Interviewer: The target is the putative catalytic core domain of a MazG NTP pyrophosphohydrolase from Blautia: METWKNRDMIYDVVIGAVEEGNANPEVKTVFGEDSLCEKLYEKIYQTKEKLSQRLGKEGEEDADIEKIINNMFDICRIVGNKMYEYGKMDTSK

The starting design is a 67-residue minibinder: MSEAEILLFFLNLGEAKGDAAAKEVEEEEGDEDAPETKRKVRRVRRFYFLEGVTAGVAILLALRAES

Computed backbone of the complex, before any changes:
Amino acid sequence: METWKNRDMIYDVVIGAVEEGNANPEVKTVFGEDSLCEKLYEKIYQTKEKLSQRLGKEGEEDADIEKIINNMFDICRIVGNKMYEYGKMDTSK
Amino acid sequence: MSEAEILLFFLNLGEAKGDAAAKEVEEEEGDEDAPETKRKVRRVRRFYFLEGVTAGVAILLALRAES
């Protein structure tokens, strides 16, 4: 099942686990320089630092928790949409 | 354990995993100041940190659903 292994490699590039390469030159990461996902990741990390500083301050904790959750859902949506696009290209010939 | 403590546990775990992977990249490349080495380090740190975020968010939401 070579198609199955290619899907895993496409995912790894899209999610930014491995560098874009020559084997699938049309496959791009969603974490490119200045991309929305790069900004969402940076915000998650920044908010994690704020959450660590605010531990025990219930109102501020709640807001920081929701920001981390929502940004991660946004990243998941963008990755999913990208994988759908590549899935359509793979089957369209 | 509060929701914040649960989430931070997993985010800190993901960050530690990223730090270990970054160290391996630097040792393999031999030049931690090279631009390509720095790009690879950022890539692995981001990946493992977000792995921790995914696990933490998933567990937190599962716990919310049971309560």
């Amino acid at each position: 099942m070579e198609t199955w292994k290619n899907r895993d490699m496409i995912y790894d590039v899209v999610i930014g686990a491995v560098e874009e390469g020559n084997a699938n030159p049309e496959v791009k990461t969603v974490f490119g320089e200045d991309s929305l996902c790069e900004k969402l990741y940076e915000k998650i990390y920044q908010t994690k630092e704020k959450l660590s500083q605010r531990l025990g301050k219930e109102g501020e904790e709640d807001a920081d928790i929701e920001k981390i959750i929502n940004n991660m859902f946004d990243i998941c949506r963008i990755v999913g949409n990208k994988m759908y696009e590549y899935g359509k290209m793979d089957t369209s010939k | 354990m509060s929701e914040a403590e649960i989430l931070l546990f997993f985010l800190n775990l993901g960050e530690a995993k990223g730090d270990a992977a970054a160290k391996e990249v630097e040792e393999e490349e031999g030049d931690e100041d090279a631009p390509e080495t720095k790009r690879k380090v950022r890539r692995v740190r981001r990946f493992y940190f977000l792995e921790g975020v995914t696990a933490g968010v998933a567990i937190l939401l599962a716990l919310r659903a049971e309560s």

Where do they meet?

Designer: Two binder helices lie across a mostly helical site. The target offers hydrophobic side chains, including Phe31, Tyr41, Ile44, Leu51 and Met72, alongside Lys48 and several glutamates. All structures and outcomes here are computed, not measured.

Interviewer: How does a design with the binder mutations Leu11Trp and Arg46Tyr fare?

Designer: Leu11 rests against target Lys48, while Arg46 lies on target Phe31 and Tyr41 and pairs with Glu38. The calculation strongly disfavors the design, which has no reliable pose. Either added bulk or lost charge could be responsible.

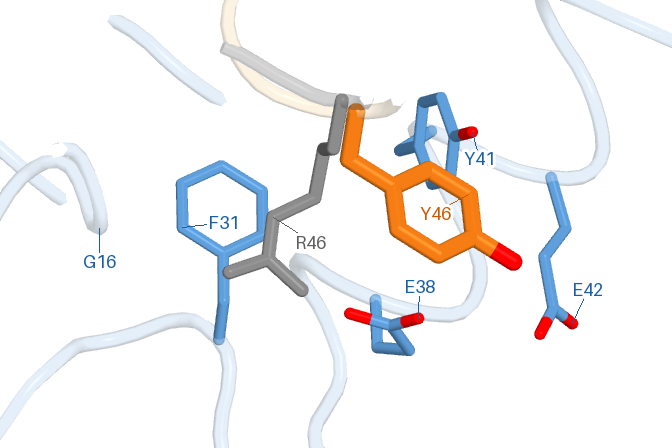
Arg46Tyr overlaid on the earlier pose near target Phe31, Glu38 and Tyr41, with the old side chain gray, the new orange and target residues blue. Each close-up shows one of several predicted models, with close polar atoms joined by dashes; some don't hold up in repeat predictions, and the text doesn't count them.

Interviewer: What about Glu3Asn with Arg46Val?

Designer: Glu3 only grazes target Ile65, whereas Arg46 has its aromatic contacts and salt bridge. This design is far less likely to bind, by the model, and its placement is uncertain. Valine probably cannot reach arginine's partners, though the mutations are not separated.

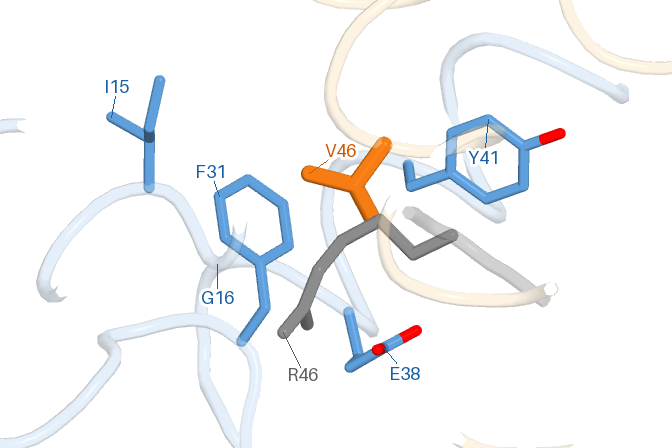
Arg46Val near target Phe31, Glu38 and Tyr41.

Interviewer: And Val53Leu alone?

Designer: Val53 nestles against target Ile44 and Met72. Leucine is heavily disfavored by the calculation, and no dependable complex emerges. It is still hydrophobic, so its greater length or different branching may be a poor fit.

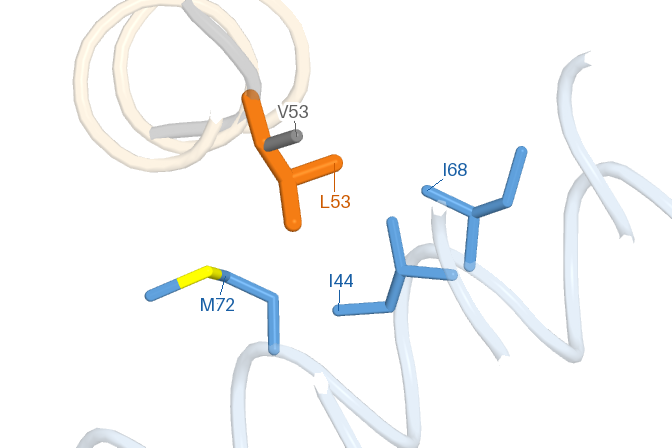
Val53Leu overlaid near target Ile44, Ile68 and Met72.

Interviewer: What happens with Leu11Gln and Glu15Tyr?

Designer: Leu11 touches target Lys48. Glu15 forms a salt bridge with that lysine and both packs against and hydrogen-bonds to target Tyr45. By the model, binding becomes much less likely, with no settled pose. The pair plausibly removes both nonpolar cover and a countercharge from the lysine.

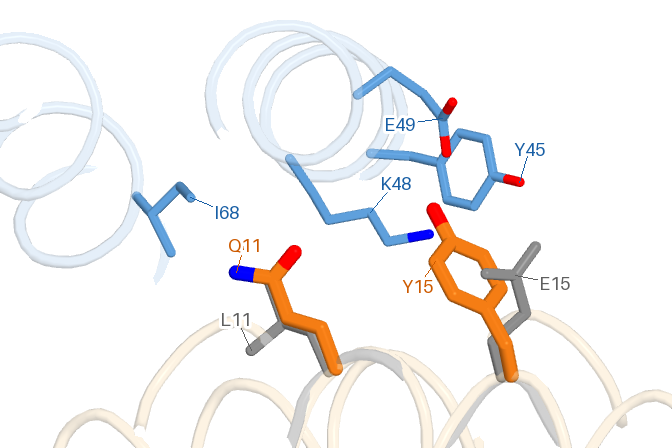
Leu11Gln and Glu15Tyr overlaid near target Tyr45, Lys48 and Glu49.

Interviewer: How about Phe47Tyr with Val57Ala?

Designer: Phe47 contacts target Ile15 and Ala17, and Val57 meets target Ile69. The combination is strongly disfavored by the calculation and cannot be placed reliably. A hydroxyl may be unwelcome among nonpolar neighbors, or alanine may leave a gap.

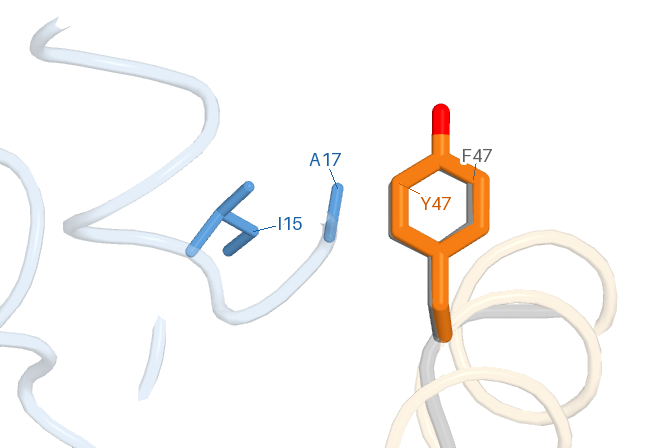
Phe47Tyr overlaid near target Ile15 and Ala17.

Interviewer: And Ser2Met with Glu15Trp?

Designer: Ser2, in a loop, brushes target Leu55, while Glu15 engages target Tyr45 and Lys48. The model makes this design far less likely to bind and gives no trustworthy arrangement. I suspect the loss of glutamate's polar contacts, although methionine could contribute.

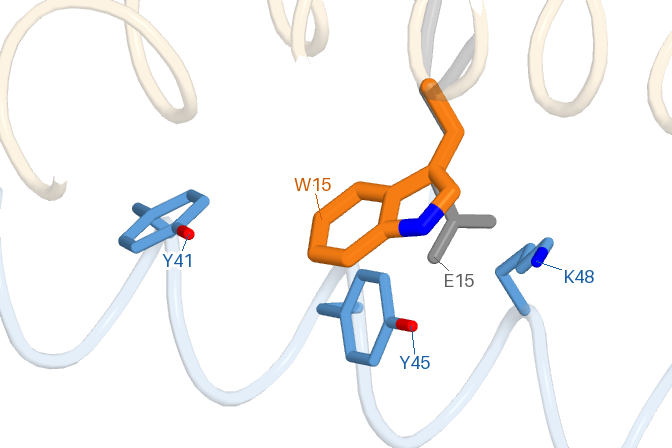
Glu15Trp overlaid near target Tyr41, Tyr45 and Lys48.

Interviewer: What does Arg46Asp do by itself?

Designer: Arg46 spans target Phe31, Tyr41 and Glu38 from the second helix. Aspartate is sharply disfavored by the calculation, leaving the pose unresolved. A short acid would presumably give up the aromatic packing and repel the glutamate that arginine attracts.

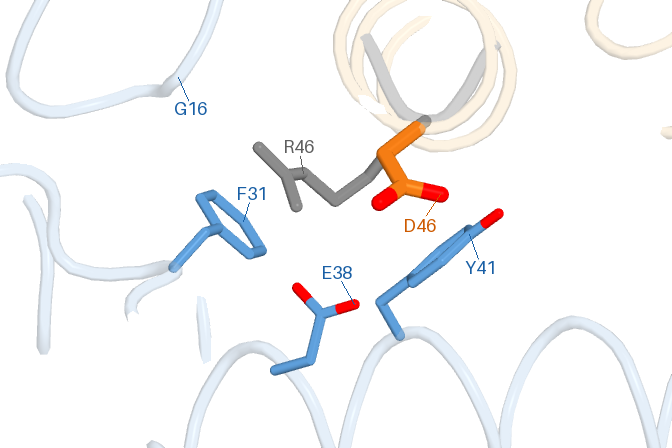
Arg46Asp overlaid near target Phe31, Glu38 and Tyr41.

Interviewer: What about Leu60Ile?

Designer: Leu60, on the second helix, lightly touches target Ile65 and Ile69. This design is more likely to bind, by the model, and becomes the running best. Isoleucine makes the same faint contacts. Elsewhere, binder Glu36 no longer sits close to target Glu19, which might ease repulsion, but nothing local explains the gain.

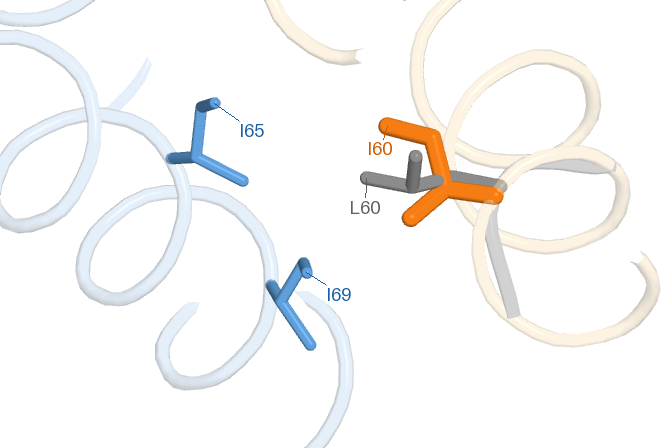
Leu60Ile beside target Ile65 and Ile69.

Interviewer: With Leu60Ile carried forward, how does Phe49Met fare?

Designer: Phe49 sits among target Tyr41, Ile44 and Tyr45. The calculation strongly disfavors methionine and finds no convincing pose. A flexible chain probably cannot replace the broad, flat surface that a ring offers those tyrosines.

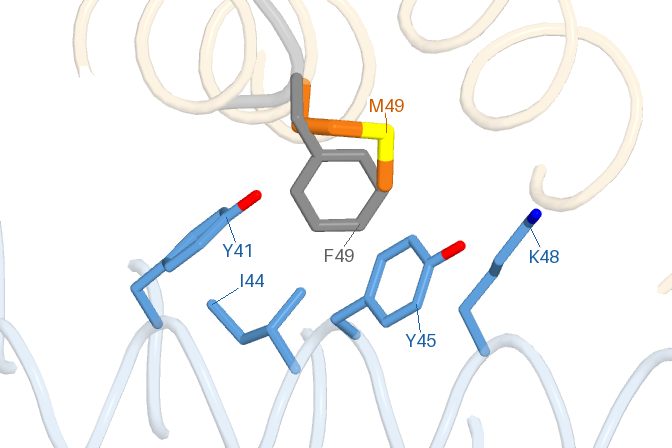
Phe49Met among target Tyr41, Ile44, Tyr45 and Lys48.

Interviewer: And Ala4Phe?

Designer: Ala4, early in the first helix, lies against target Leu51 and Glu61. The design is far less likely to bind, by the model. Phenylalanine keeps both partners, but binder Glu5, Arg43 and Val53 lose contact with target Leu55, Ala17 and Ile44, respectively, and binder Glu3 approaches target Glu66. The large ring may lever the binder out of position.

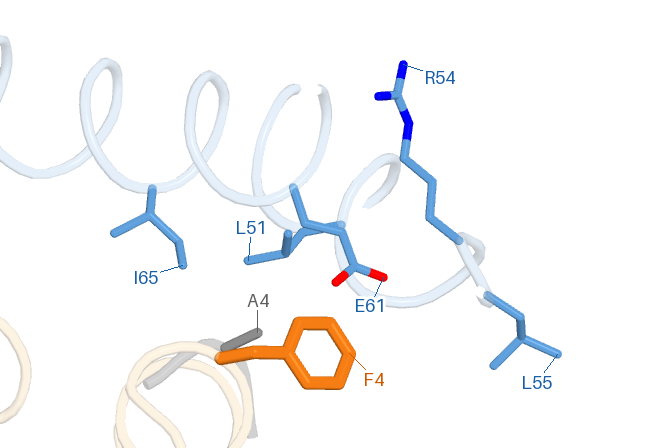
Ala4Phe near target Leu51, Leu55 and Glu61.

Interviewer: Suppose Arg42Glu accompanies Phe49Met?

Designer: Arg42 forms a salt bridge with target Glu38, while Phe49 covers target Tyr41, Ile44 and Tyr45. Binding is much less likely, by the model, and the geometry is uncertain. Charge reversal could add repulsion, but Phe49Met alone already carries a large penalty.

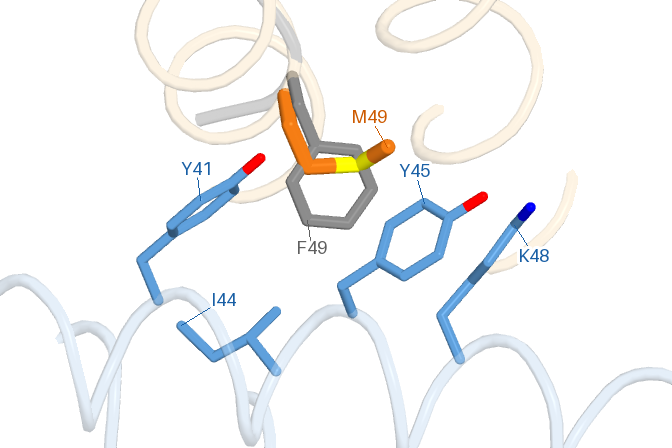
Phe49Met overlaid near target Tyr41, Ile44, Tyr45 and Lys48.

Interviewer: What comes of Leu13Gln with Glu32Pro?

Designer: Neither Leu13, in the first helix, nor Glu32, in a loop, touches the target consistently. The calculation heavily disfavors the pair. Gln13 skims the target around Glu61 and Ile65, Pro32 finds no lasting partner, and binder Arg43 loses target Gly16 and Ala17. Those contacts explain little, so the mutations may instead disturb the binder's own fold.

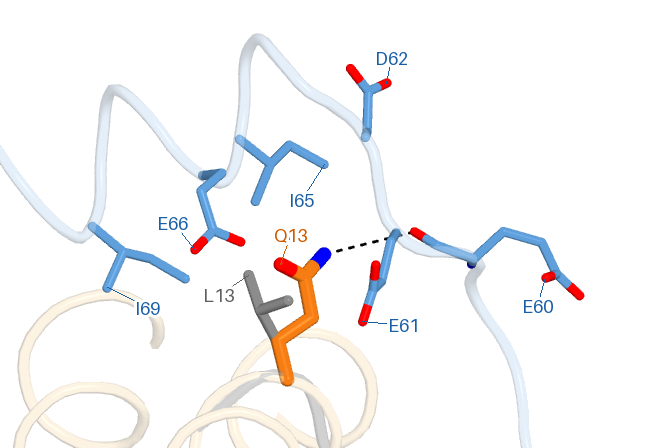
Leu13Gln, with the old binder overlaid on the new pose, near target Glu61, Ile65, Glu66 and Ile69.

Interviewer: How does Val53Tyr compare?

Designer: Val53 meets target Ile44 and Met72 from the second helix. Tyrosine leaves the design far less likely to bind, by the model, with no credible placement. Taken with Val53Leu, this suggests there is little room for anything larger than valine.

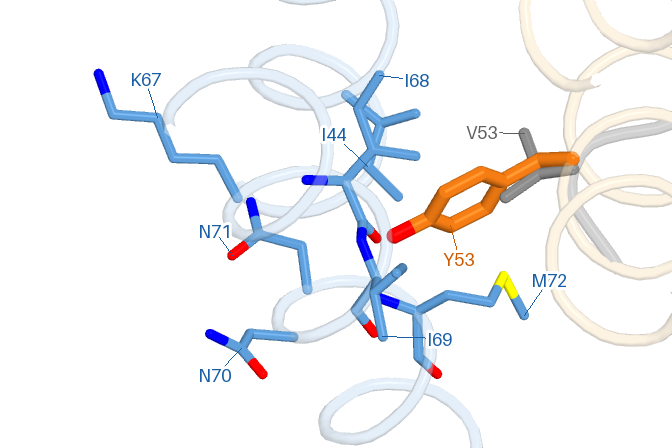
Val53Tyr overlaid near target Ile44, Ile68, Ile69 and Met72.

Interviewer: What about Ala4Asn with Leu8Tyr?

Designer: Ala4 contacts target Leu51 and Glu61, and Leu8, a helical turn along, covers target Leu51, Ser52 and Leu55. This design is strongly disfavored by the calculation and lacks a reliable pose. Both replacements are larger and more polar, which may suit that leucine patch poorly, but either could be the cause.

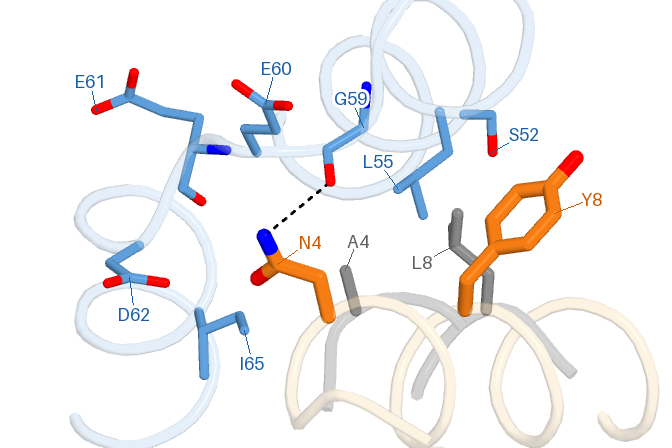
Ala4Asn and Leu8Tyr near target Ser52, Leu55 and Glu61.

Interviewer: And Arg46Phe on its own?

Designer: Arg46 leans on target Phe31 and Tyr41 while pairing with Glu38. By the model, phenylalanine makes binding much less likely, and no clear complex forms. A ring alone apparently cannot stand in for arginine's reach and positive charge.

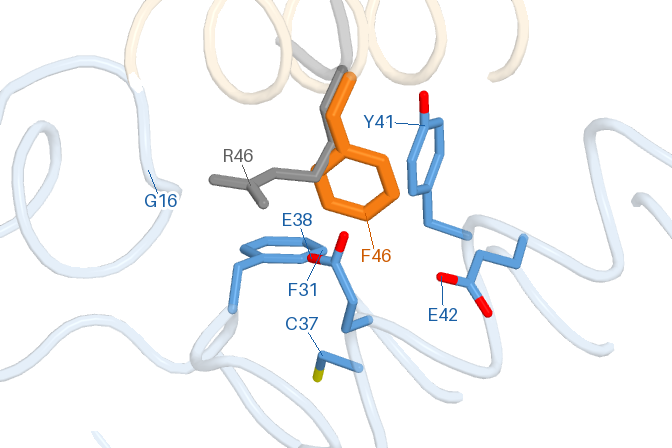
Arg46Phe overlaid near target Phe31, Glu38, Tyr41 and Glu42.

Interviewer: What happens with Ala4Ser and Ala55Ile?

Designer: Ala4 rests on target Leu51 and Glu61, while Ala55, in the second helix, has no regular target partner. The calculation favors this design, making it the running best. Ser4 trades the packing for a hydrogen bond to target Glu61, and binder Glu5 loses target Leu55. Ile55 stays off the interface. The gain could come from the new bond or from better packing within the binder.

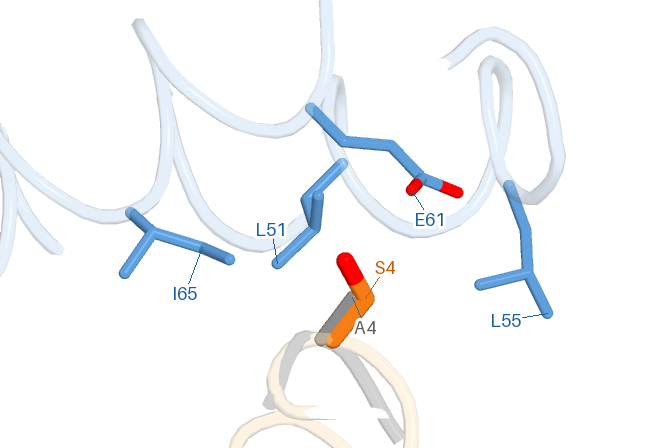
Ala4Ser near target Leu51, Leu55, Glu61 and Ile65.

Interviewer: From there, what about Ser4Ala with Glu66Ala?

Designer: Ser4 hydrogen-bonds to target Glu61, and the binder's Glu66, near its end, makes no persistent target contact. This design is more likely to bind, by the model, and takes over as the running best. Ala4 again packs against target Leu51 and Glu61. Binder Glu5 regains target Leu55 and binder Leu50 reaches target Ile75, though binder Arg43 leaves target Val18. The serine's hydrogen bond therefore seems dispensable. Restored packing may help, as may removing a negative charge opposite an acidic target.

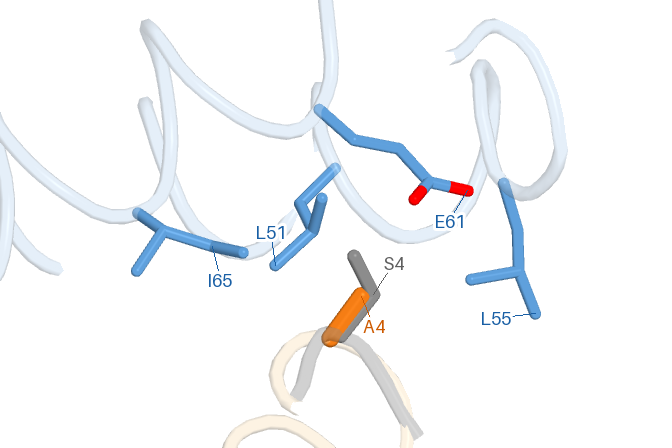
Ser4Ala near target Leu51, Leu55, Glu61 and Ile65.

Interviewer: How do Glu15Leu and Arg45Val fare on that design?

Designer: Glu15 holds target Tyr45 and Lys48, although it sits near the like-charged target Glu49. Arg45 just brushes target Tyr41. The pair is sharply disfavored by the calculation, with no dependable pose. Glutamate's polar contacts probably outweigh its repulsion, but Arg45Val may share the blame.

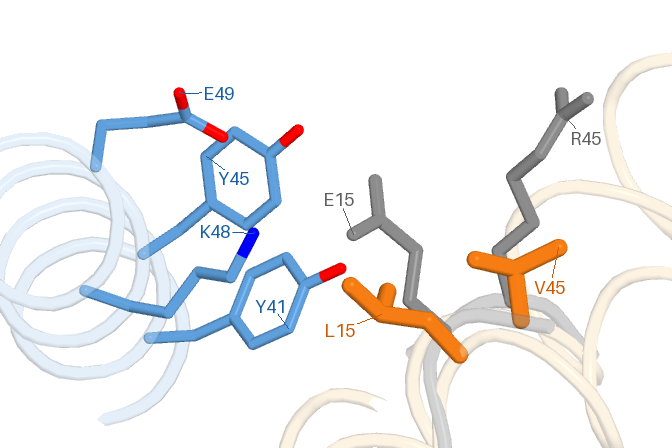
Glu15Leu and Arg45Val near target Tyr41, Tyr45, Lys48 and Glu49.

Interviewer: And Arg46His with Phe47Leu?

Designer: Arg46 engages target Phe31, Tyr41 and Glu38, and Phe47 touches target Ala17. Binding is far less likely, by the model. His46 hydrogen-bonds to target Glu38, without the salt bridge or aromatic packing, and Leu47 meets target Ile15 and Ala17. Binder Arg43 gains a salt bridge to target Glu19, but binder Arg42 loses one to target Glu42, and binder Leu50 leaves target Ile75. Histidine's shorter reach is a plausible cause, though it is not isolated.

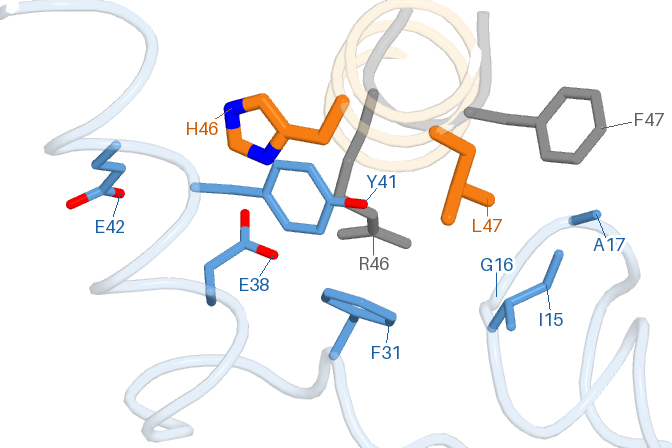
Arg46His and Phe47Leu near target Ile15, Ala17, Phe31, Glu38 and Tyr41.

Interviewer: Which design ranks highest overall?

Designer: The one carrying Ala55Ile, Leu60Ile and Glu66Ala, with alanine back at position 4. It is far more likely to bind than the start, by the model, although none of those substitutions makes a substantial target contact. Its sequence is: MSEAEILLFFLNLGEAKGDAAAKEVEEEEGDEDAPETKRKVRRVRRFYFLEGVTIGVAIILALRAAS

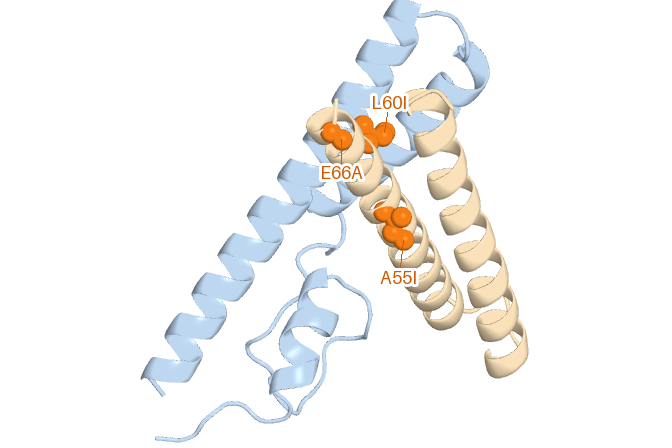
The final complex, with the target pale blue, the binder pale orange and the side chains that differ from the start as orange spheres.

Interviewer: What does this target want from a binder?

Designer: The predictions favor a closely fitted hydrophobic face. On the binder's second helix, that means aromatic Phe49 against target Tyr41 and Tyr45, and compact Val53 against target Ile44 and Met72, supported by nonpolar Phe47, Leu50, Val57 and Leu61. On the first, it means a small residue at position 4 beside Leu7, Leu8 and Leu11.

Around that face, they favor complementary charges. Binder Arg46 combines aromatic packing with a salt bridge to target Glu38, and binder Glu15 serves target Tyr45 and Lys48, though its evidence comes only from paired mutations. Binder Arg42 and Arg64 also pair with target glutamates. The predictions argue against added bulk at positions 4 and 53, removing the ring at 49, or replacing Arg46, and they suggest that the room for improvement lies at the rim of the interface or beyond it.